The binder covers a surface made of helices, strands and adjoining loops on a GIY-YIG domain-containing protein from the Bacteroidota/Chlorobiota group.

Target sequence: MFYVYIIFSESLNIYYKGFSTNIETRLIYHNSGKSPYTSKANDWELLYYLSHETKREALIEEKRLKKLNRTSIENLISKFNK

Starting antibody Fv: VH: QVQLQESGPGLVKPSQTLSLTCSFSGFPSRQNLIFFGWIRQPSGKGLEWLAHILRERDKNYNPSLKSRLTISKDTSKNQVSLKITSVTAADTAVYFCAHYNLNRLYFDYWGQGTLVTVSS VL: DIQMTQSTSSLSASVGDRVTITCRASQSVGIHLNWYQQKPGKAVKLLIYNADKLQSGVPSRFSGSGSGTDYTLTISSLQQEDFATYFCQQTENNPSTFGQGTKLEIK

Structure prediction before any mutation:
């Protein structure tokens, strides 16, 4: 399975959108300070994810999420019910 | 307040399937990520992680027990379930359900546990 | 699998004592070490997460320390309600594993 996700840092007040084949280890990685973009904080919280059967579908969705403005991201998260 | 309550059969015969249910309530309505795990404790012994479930299809099992375990979640019924097939006396334990925090990798809310005894 | 060892199964202490409970991992678990409190007939309670972070609602007399393979839970001044069994847990690797527990008893 391939995962597309949104994490949020309250301390930075920033949403980050990403892709992974393992959502649990990816969160550990972000909070470890090893990722170039997310290393500025260690309070990342997962707010949204979807699983996809193919890498291509997941990468297309990641690219789509990265183009969304903050209001659209927040609307997406507020409608997520699972 | 967050509440978890396990329900189980109490007594199960060897070779049968043990079925457990956890009823949950009290999570804030805006909380989108509500995940659960099952942990067991044989009498006078330590805790053993069995499984956890994120969304319905996102399941993780203890590798030593994986062939016998099935975890499921039904959010419309506010329930999480665990099945253990082909039970033996080694499966006699108190079974806990707990809320799993994926962001911090801990279990922050636990039920009080339900005793299951496997005996002839 | 990462084995978690609490070498002391039972520890006797008096109210007011400083108590230290230890936990050793068979390999490094970094910060991914939690501490729990268990009392008979009660729900298990999370005390410490990420090795040294105090969970909300837990009294400040509880603290955690350690890194790598050696971890400690400290109760700075033992209270009557602290007599319980304490477990460490690693969440670095699957399967997540717990120590065998340390029962803290009244001396």
């Amino acid at each position: 399975m391939f995962y597309v996700y949104i994490i949020f840092s309250e301390s930075l007040n920033i949403y980050y959108k990403g892709f992974s084949t393992n959502i649990e280890t990816r969160l550990i990685y972000h909070n470890s300070g090893k990722s170039p973009y997310t290393s500025k904080a260690n309070d990342w919280e997962l707010l949204y994810y979807l699983s996809h059967e193919t890498k291509r579908e997941a990468l297309i969705e990641e690219k789509r999420l990265k183009k969304l403005n903050r209001t659209s991201i927040e609307n997406l998260i507020s409608k997520f019910n699972k | 307040q967050v509440q978890l309550q396990e329900s189980g059969p109490g007594l199960v015969k060897p070779s049968q399937t043990l079925s457990l249910t956890c009823s949950f309530s009290g999570f804030p309505s805006r909380q989108n990520l509500i995940f659960f795990g099952w942990i067991r404790q044989p009498s006078g012994k330590g805790l053993e992680w069995l499984a956890h479930i994120l969304r319905e299809r996102d399941k993780n099992y203890n590798p030593s027990l994986k062939s016998r375990l099935t975890i499921s979640k039904d959010t419309s019924k506010n329930q999480v379930s665990l099945k253990i097939t082909s039970v033996t006396a080694a499966d006699t334990a108190v079974y806990f359900c707990a809320h799993y925090n994926l962001n911090r990798l801990y279990f922050d809310y636990w039920g009080q546990g339900t005793l299951v005894t496997v005996s002839s | 699998d990462i084995q978690m060892t609490q070498s002391t199964s039972s520890l006797s202490a008096s109210v007011g004592d400083r108590v230290t409970i230890t936990c050793r991992a068979s390999q490094s678990v970094g910060i991914h070490l939690n501490w729990y409190q268990q009392k008979p007939g009660k729900a298990v309670k999370l005390l410490i997460y990420n090795a040294d972070k105090l969970q909300s609602g837990v009294p400040s007399r509880f603290s955690g320390s350690g890194s790598g393979t050696d971890y400690t839970l400290t109760i700075s001044s033992l209270q009557q309600e602290d007599f319980a069994t304490y477990f460490c847990q690693q969440t670095e690797n699957n399967p997540s594993t717990f120590g065998q527990g340390t029962k803290l008893e009244i001396k």

Binder residues are marked HC (heavy chain) or LC (light chain) and numbered sequentially along each chain. All structures and changes in binding are computational predictions, unconfirmed by experiment. Each candidate is compared with the parent sequence, the best design so far.

What does the conservative mutation HC Arg104Lys do?

Result: It is predicted to be neutral and is not kept. The arginine only grazes target Asn31, Asp43 and Trp44, and lysine finds no lasting partner. HC Leu33 also loses contact with target Leu47, apparently at little cost.

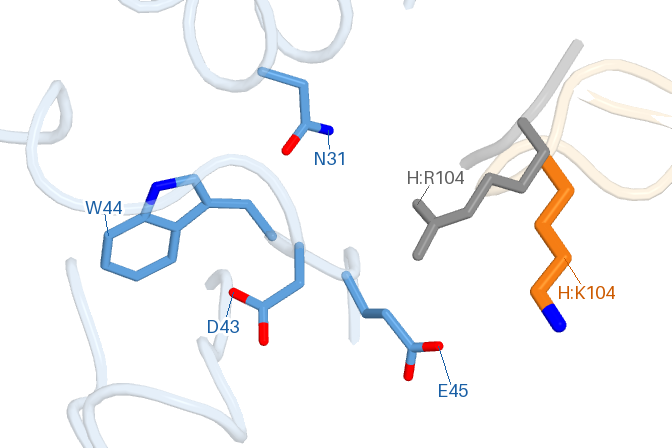
HC Arg104Lys, with the old side chain gray, the new one orange, and target Asn31, Asp43, Trp44 and Glu45 blue. Each close-up shows one of several predicted models, with close polar atoms joined by dashes; the discussion ignores those that don't recur across predictions.

How does HC Asp58Asn + Tyr100Val compare with the parent sequence?

Result: It ranks far lower. In the parent, HC Asp58 hydrogen-bonds to target Tyr49 and HC Tyr100 to target Glu24, a bond valine cannot make. The candidate cannot be placed reliably on the target, so its contacts are unknown, and neither mutation can be blamed alone.

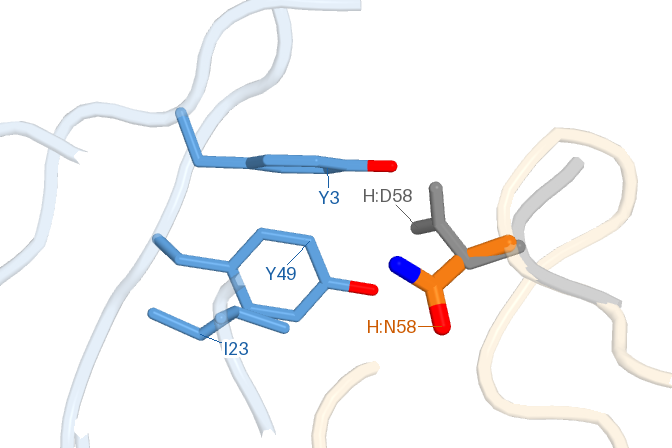
HC Asp58Asn, overlaid on the parent's pose, with target Tyr3, Ile23 and Tyr49.

What happens with HC His52Ala?

Result: The predicted effect is strongly negative. Histidine hydrogen-bonds to target Glu24, whereas alanine has neither the reach nor the polar group. Losing that bond is a plausible cause, though the candidate's binding geometry is uncertain.

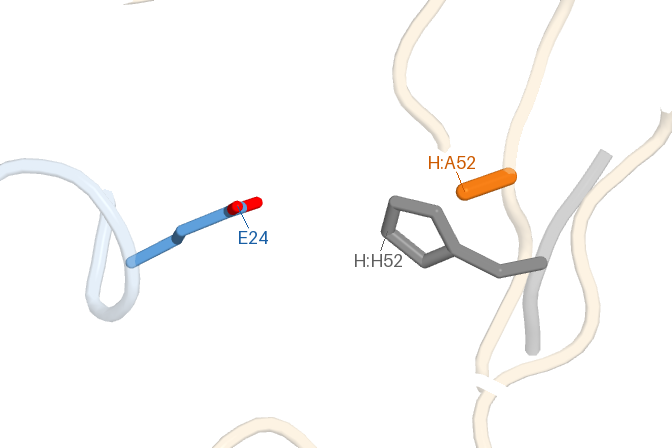
HC His52Ala beside target Glu24.

Where does HC Asn60His rank?

Result: It ranks about level with the parent, which stays. A hydrogen bond to target Glu24 gives way to a faint contact with target Tyr3. Elsewhere, HC Leu102 and Leu105 gain contacts while HC Leu33 and Arg55 lose some, so the changes may cancel.

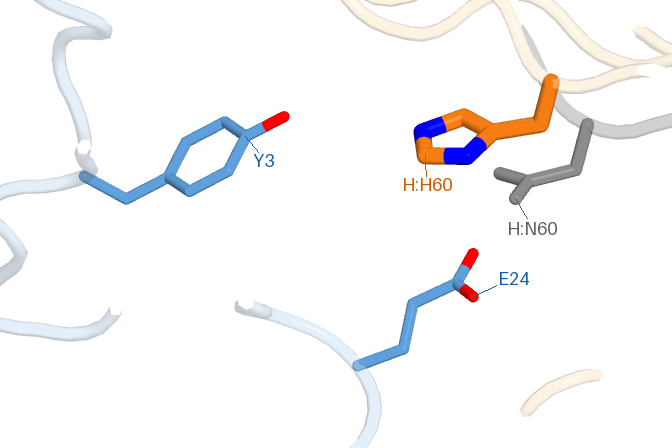
HC Asn60His with target Tyr3 and Glu24.

What is the effect of HC Gln31Arg + Asn60Phe?

Result: This candidate scores above the parent and replaces it. HC Arg31 brushes target Asn81 and Lys82, where glutamine had no stable contact. HC Phe60 gives up the hydrogen bond to target Glu24 and lightly touches that residue and target Tyr3.

Elsewhere, HC Asp58 gains a hydrogen bond to target Ser51, HC Asn103 gains one to the backbone of target Trp44, and HC Leu102 meets target Ile23. The benefit may be indirect, and it cannot be assigned to either mutation.

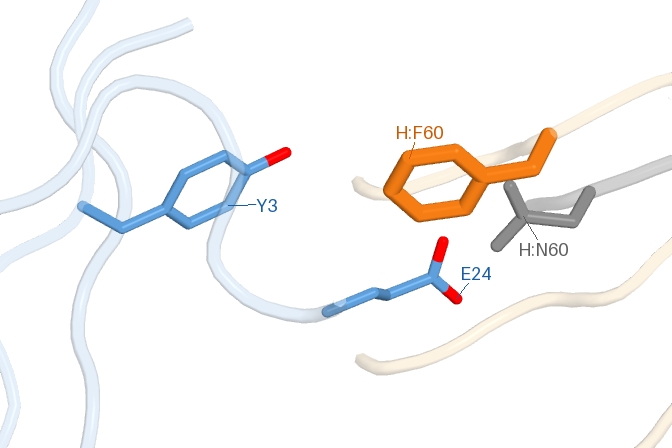
HC Asn60Phe with target Tyr3 and Glu24.

How does HC Arg31Tyr fare on this parent?

Result: It is predicted to be harmless but no improvement, so arginine stays. Tyrosine skims target Asn81 alone, and HC Asn103 loses its bond to target Trp44. Neither that bond nor a positive charge at HC position 31 seems essential.

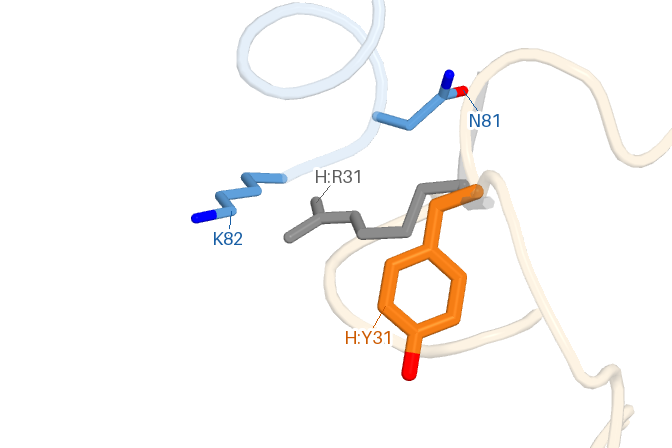
HC Arg31Tyr near target Asn81 and Lys82.

Does exchanging isomers, HC Leu102Ile, change the ranking?

Result: The candidate ranks higher and becomes the parent sequence. Isoleucine keeps the contacts with target Glu24, Leu27 and Leu46 but drops Ile23, and HC Asn103 loses its bond to target Trp44. Branching nearer the backbone may suit this largely hydrophobic patch, but the contacts do not explain the gain.

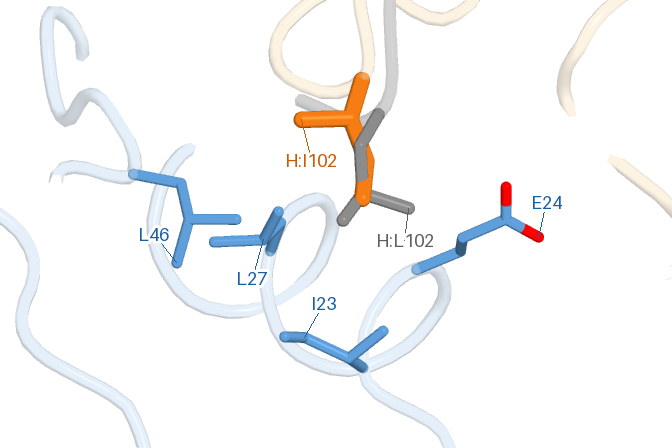
HC Leu102Ile among target Ile23, Glu24, Leu27 and Leu46.

What follows from removing a charge with HC Arg57Asn?

Result: The mutation is predicted to be neutral and is not carried forward. Arginine has only marginal contact with target Met1 and Glu53, and asparagine has none that persists, so there is probably little to lose.

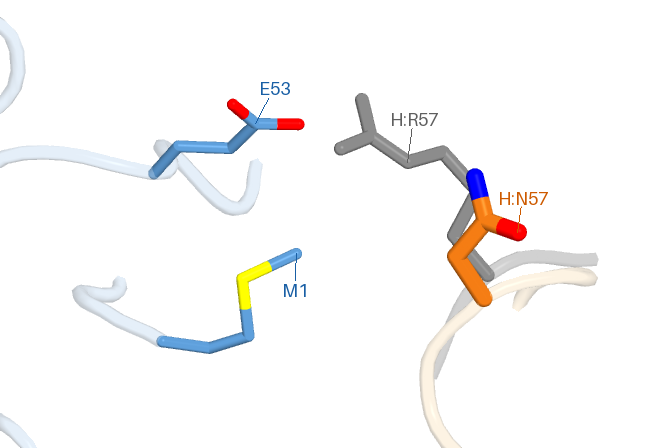
HC Arg57Asn with target Met1 and Glu53.

What about adding a charge with HC Asn32Asp?

Result: This candidate scores below the parent. Both residues rest against target Phe80, but only asparagine hydrogen-bonds to its backbone. A likely reason is that the amide can donate a hydrogen bond, which a charged carboxylate cannot.

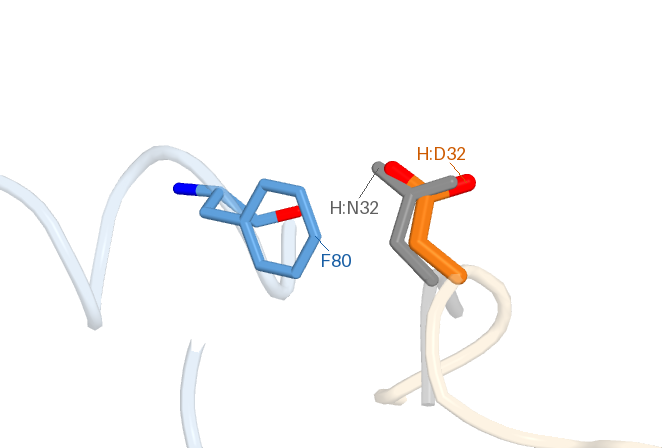
HC Asn32Asp beside target Phe80.

How does the interface respond to HC Arg55Tyr?

Result: The mutation is predicted to be highly deleterious. Contact with target Tyr49 survives, including the backbone hydrogen bonds, but contact with target Phe80 disappears. Arginine's long, flexible side chain may span the two aromatic residues in a way the rigid ring cannot.

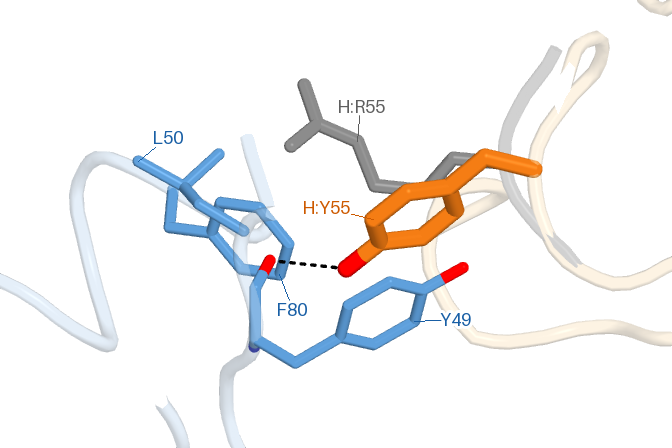
HC Arg55Tyr with target Tyr49, Leu50 and Phe80.

What does the charge reversal HC Arg57Glu do?

Result: It scores about the same as the parent, which is retained. Glancing contacts with target Met1 and Glu53 are exchanged for one with target Ser51. Together with the asparagine variant, this suggests that charge matters little here.

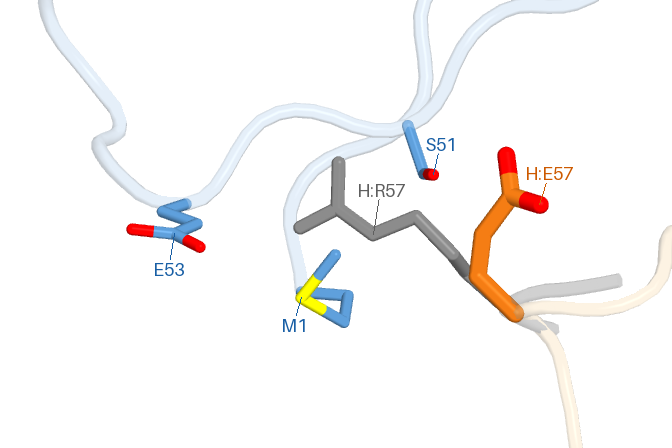
HC Arg57Glu with target Met1, Ser51 and Glu53.

Is HC Leu105Tyr helpful, harmless or harmful?

Result: It is predicted to be harmful. Leucine and tyrosine both lie against target Glu24 and Ile28, so the contacts leave the drop unexplained. The larger, more polar ring may fit this helix face less well.

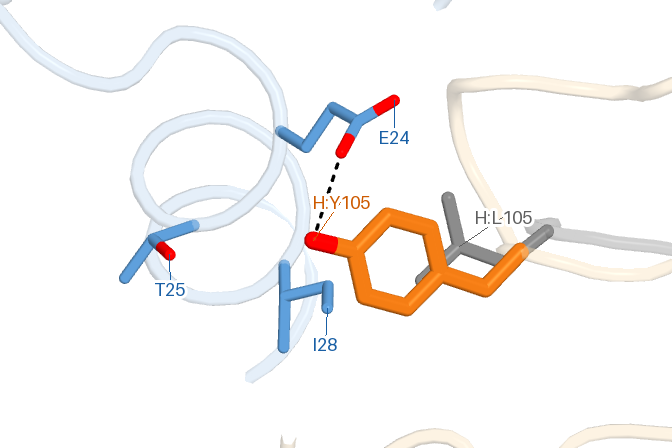
HC Leu105Tyr with target Glu24, Thr25 and Ile28.

On the light chain, how does LC His32Leu compare?

Result: The predicted effect is positive, and the mutation joins the parent sequence. Both side chains contact target Ile28. Leucine is plausibly a better partner than polar histidine for that purely aliphatic side chain.

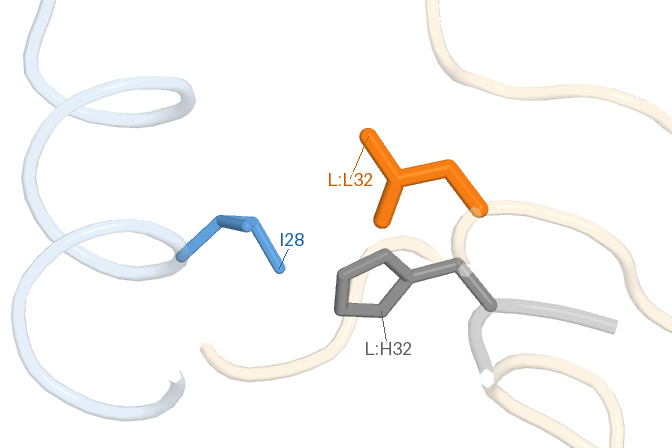
LC His32Leu beside target Ile28.

Where does HC Leu33Met + LC Leu32Glu rank?

Result: It ranks far lower than the parent. HC Met33 keeps target Leu46, Leu47 and Phe80 but loses Asn81, while LC Glu32 still meets target Ile28. A salt bridge from HC Arg30 to target Glu45 also goes, as does contact between HC Arg104 and target Asn31. A carboxylate against isoleucine is probably costly, but the two mutations are not tested separately.

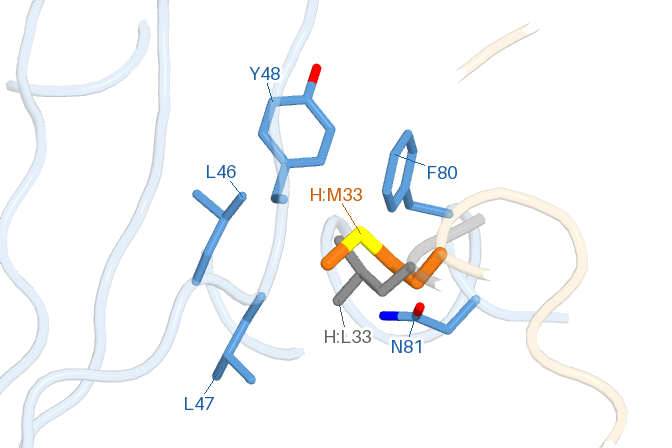
HC Leu33Met with target Leu46, Leu47, Tyr48, Phe80 and Asn81.

What is the effect of HC Arg30Phe?

Result: It is predicted to be neutral, leaving the parent unchanged. Phenylalanine maintains contact with target Asn81 but forfeits the salt bridge to target Glu45. Either the bridge contributes little or the ring makes up for it.

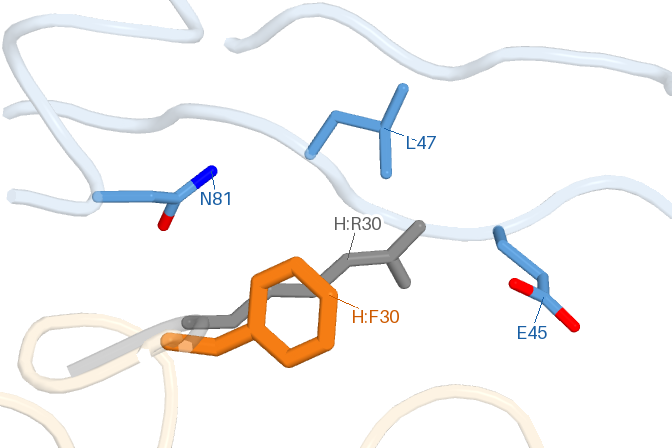
HC Arg30Phe with target Glu45, Leu47 and Asn81.

How does HC Arg30Glu + Arg104Leu fare?

Result: The pair scores far below the parent. HC Glu30 still contacts target Asn81, but replaces the salt bridge with a like charge near target Glu45. In this parent, HC Arg104 lies against target Asn31 and hydrogen-bonds to the backbone of target Asn42; leucine loses both and merely grazes target Ile28.

The earlier neutral mutations at these positions neither added an acid at HC 30 nor removed the charge at HC 104. Poorer electrostatics could therefore explain the drop, though each mutation's share is unknown.

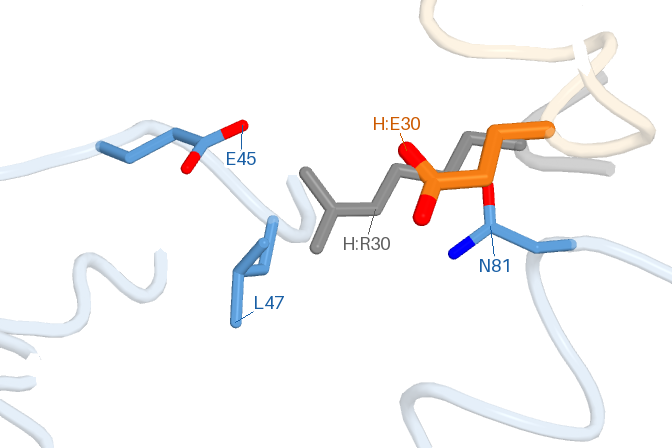
HC Arg30Glu with target Glu45, Leu47 and Asn81.

What happens with HC Asn32Leu?

Result: It ranks lower. Like aspartate, leucine stays against target Phe80 but loses the hydrogen bond to its backbone. Two chemically different replacements sharing that loss suggest that the bond matters.

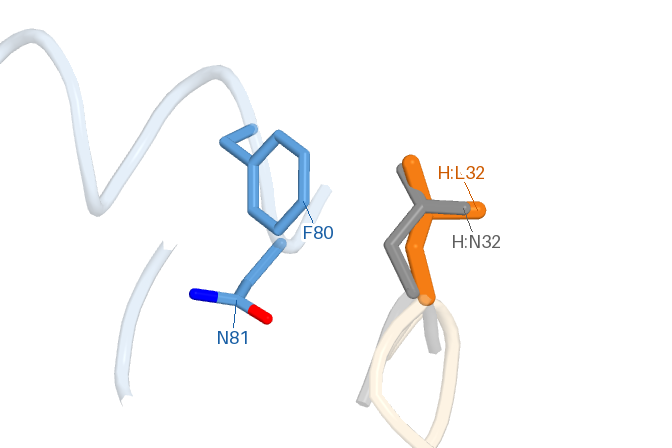
HC Asn32Leu with target Phe80 and Asn81.

The best design overall carries HC Gln31Arg + Asn60Phe + Leu102Ile and LC His32Leu. It ranks far higher than the start, and its interface is predicted with confidence.

Final sequence: VH: QVQLQESGPGLVKPSQTLSLTCSFSGFPSRRNLIFFGWIRQPSGKGLEWLAHILRERDKFYNPSLKSRLTISKDTSKNQVSLKITSVTAADTAVYFCAHYNINRLYFDYWGQGTLVTVSS VL: DIQMTQSTSSLSASVGDRVTITCRASQSVGILLNWYQQKPGKAVKLLIYNADKLQSGVPSRFSGSGSGTDYTLTISSLQQEDFATYFCQQTENNPSTFGQGTKLEIK

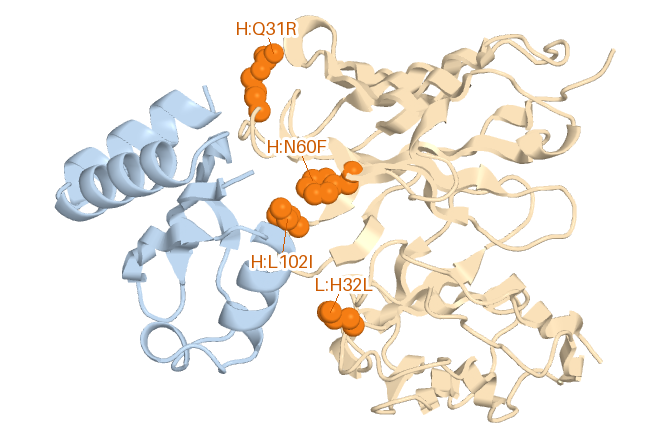
The final complex, with the target pale blue, the binder pale orange, and side chains that differ from the start as orange spheres.

The predictions favor aliphatic side chains against the target's Leu27, Ile28 and Leu46: isoleucine at HC 102 and leucine at HC 105 and LC 32. They also favor hydrogen-bond donors for target Glu24, supplied by HC His52 and Tyr100. Target Tyr49 is held by HC Phe35, Leu54, Arg55 and Asp58, and target Phe80 by the amide of HC Asn32, the hydrophobic HC Leu33 and the long HC Arg55. HC positions 31, 57 and 60 tolerate varied chemistry in the parents tested, although HC Arg57 hydrogen-bonds to target Ser51 in the final model.

The predictions argue against trimming HC His52, replacing the amide at HC 32, or putting tyrosine at HC 55 or 105. On the less certain evidence of paired mutations, they also disfavor acids facing target Ile28 or Glu45 and the loss of positive charge at HC 104.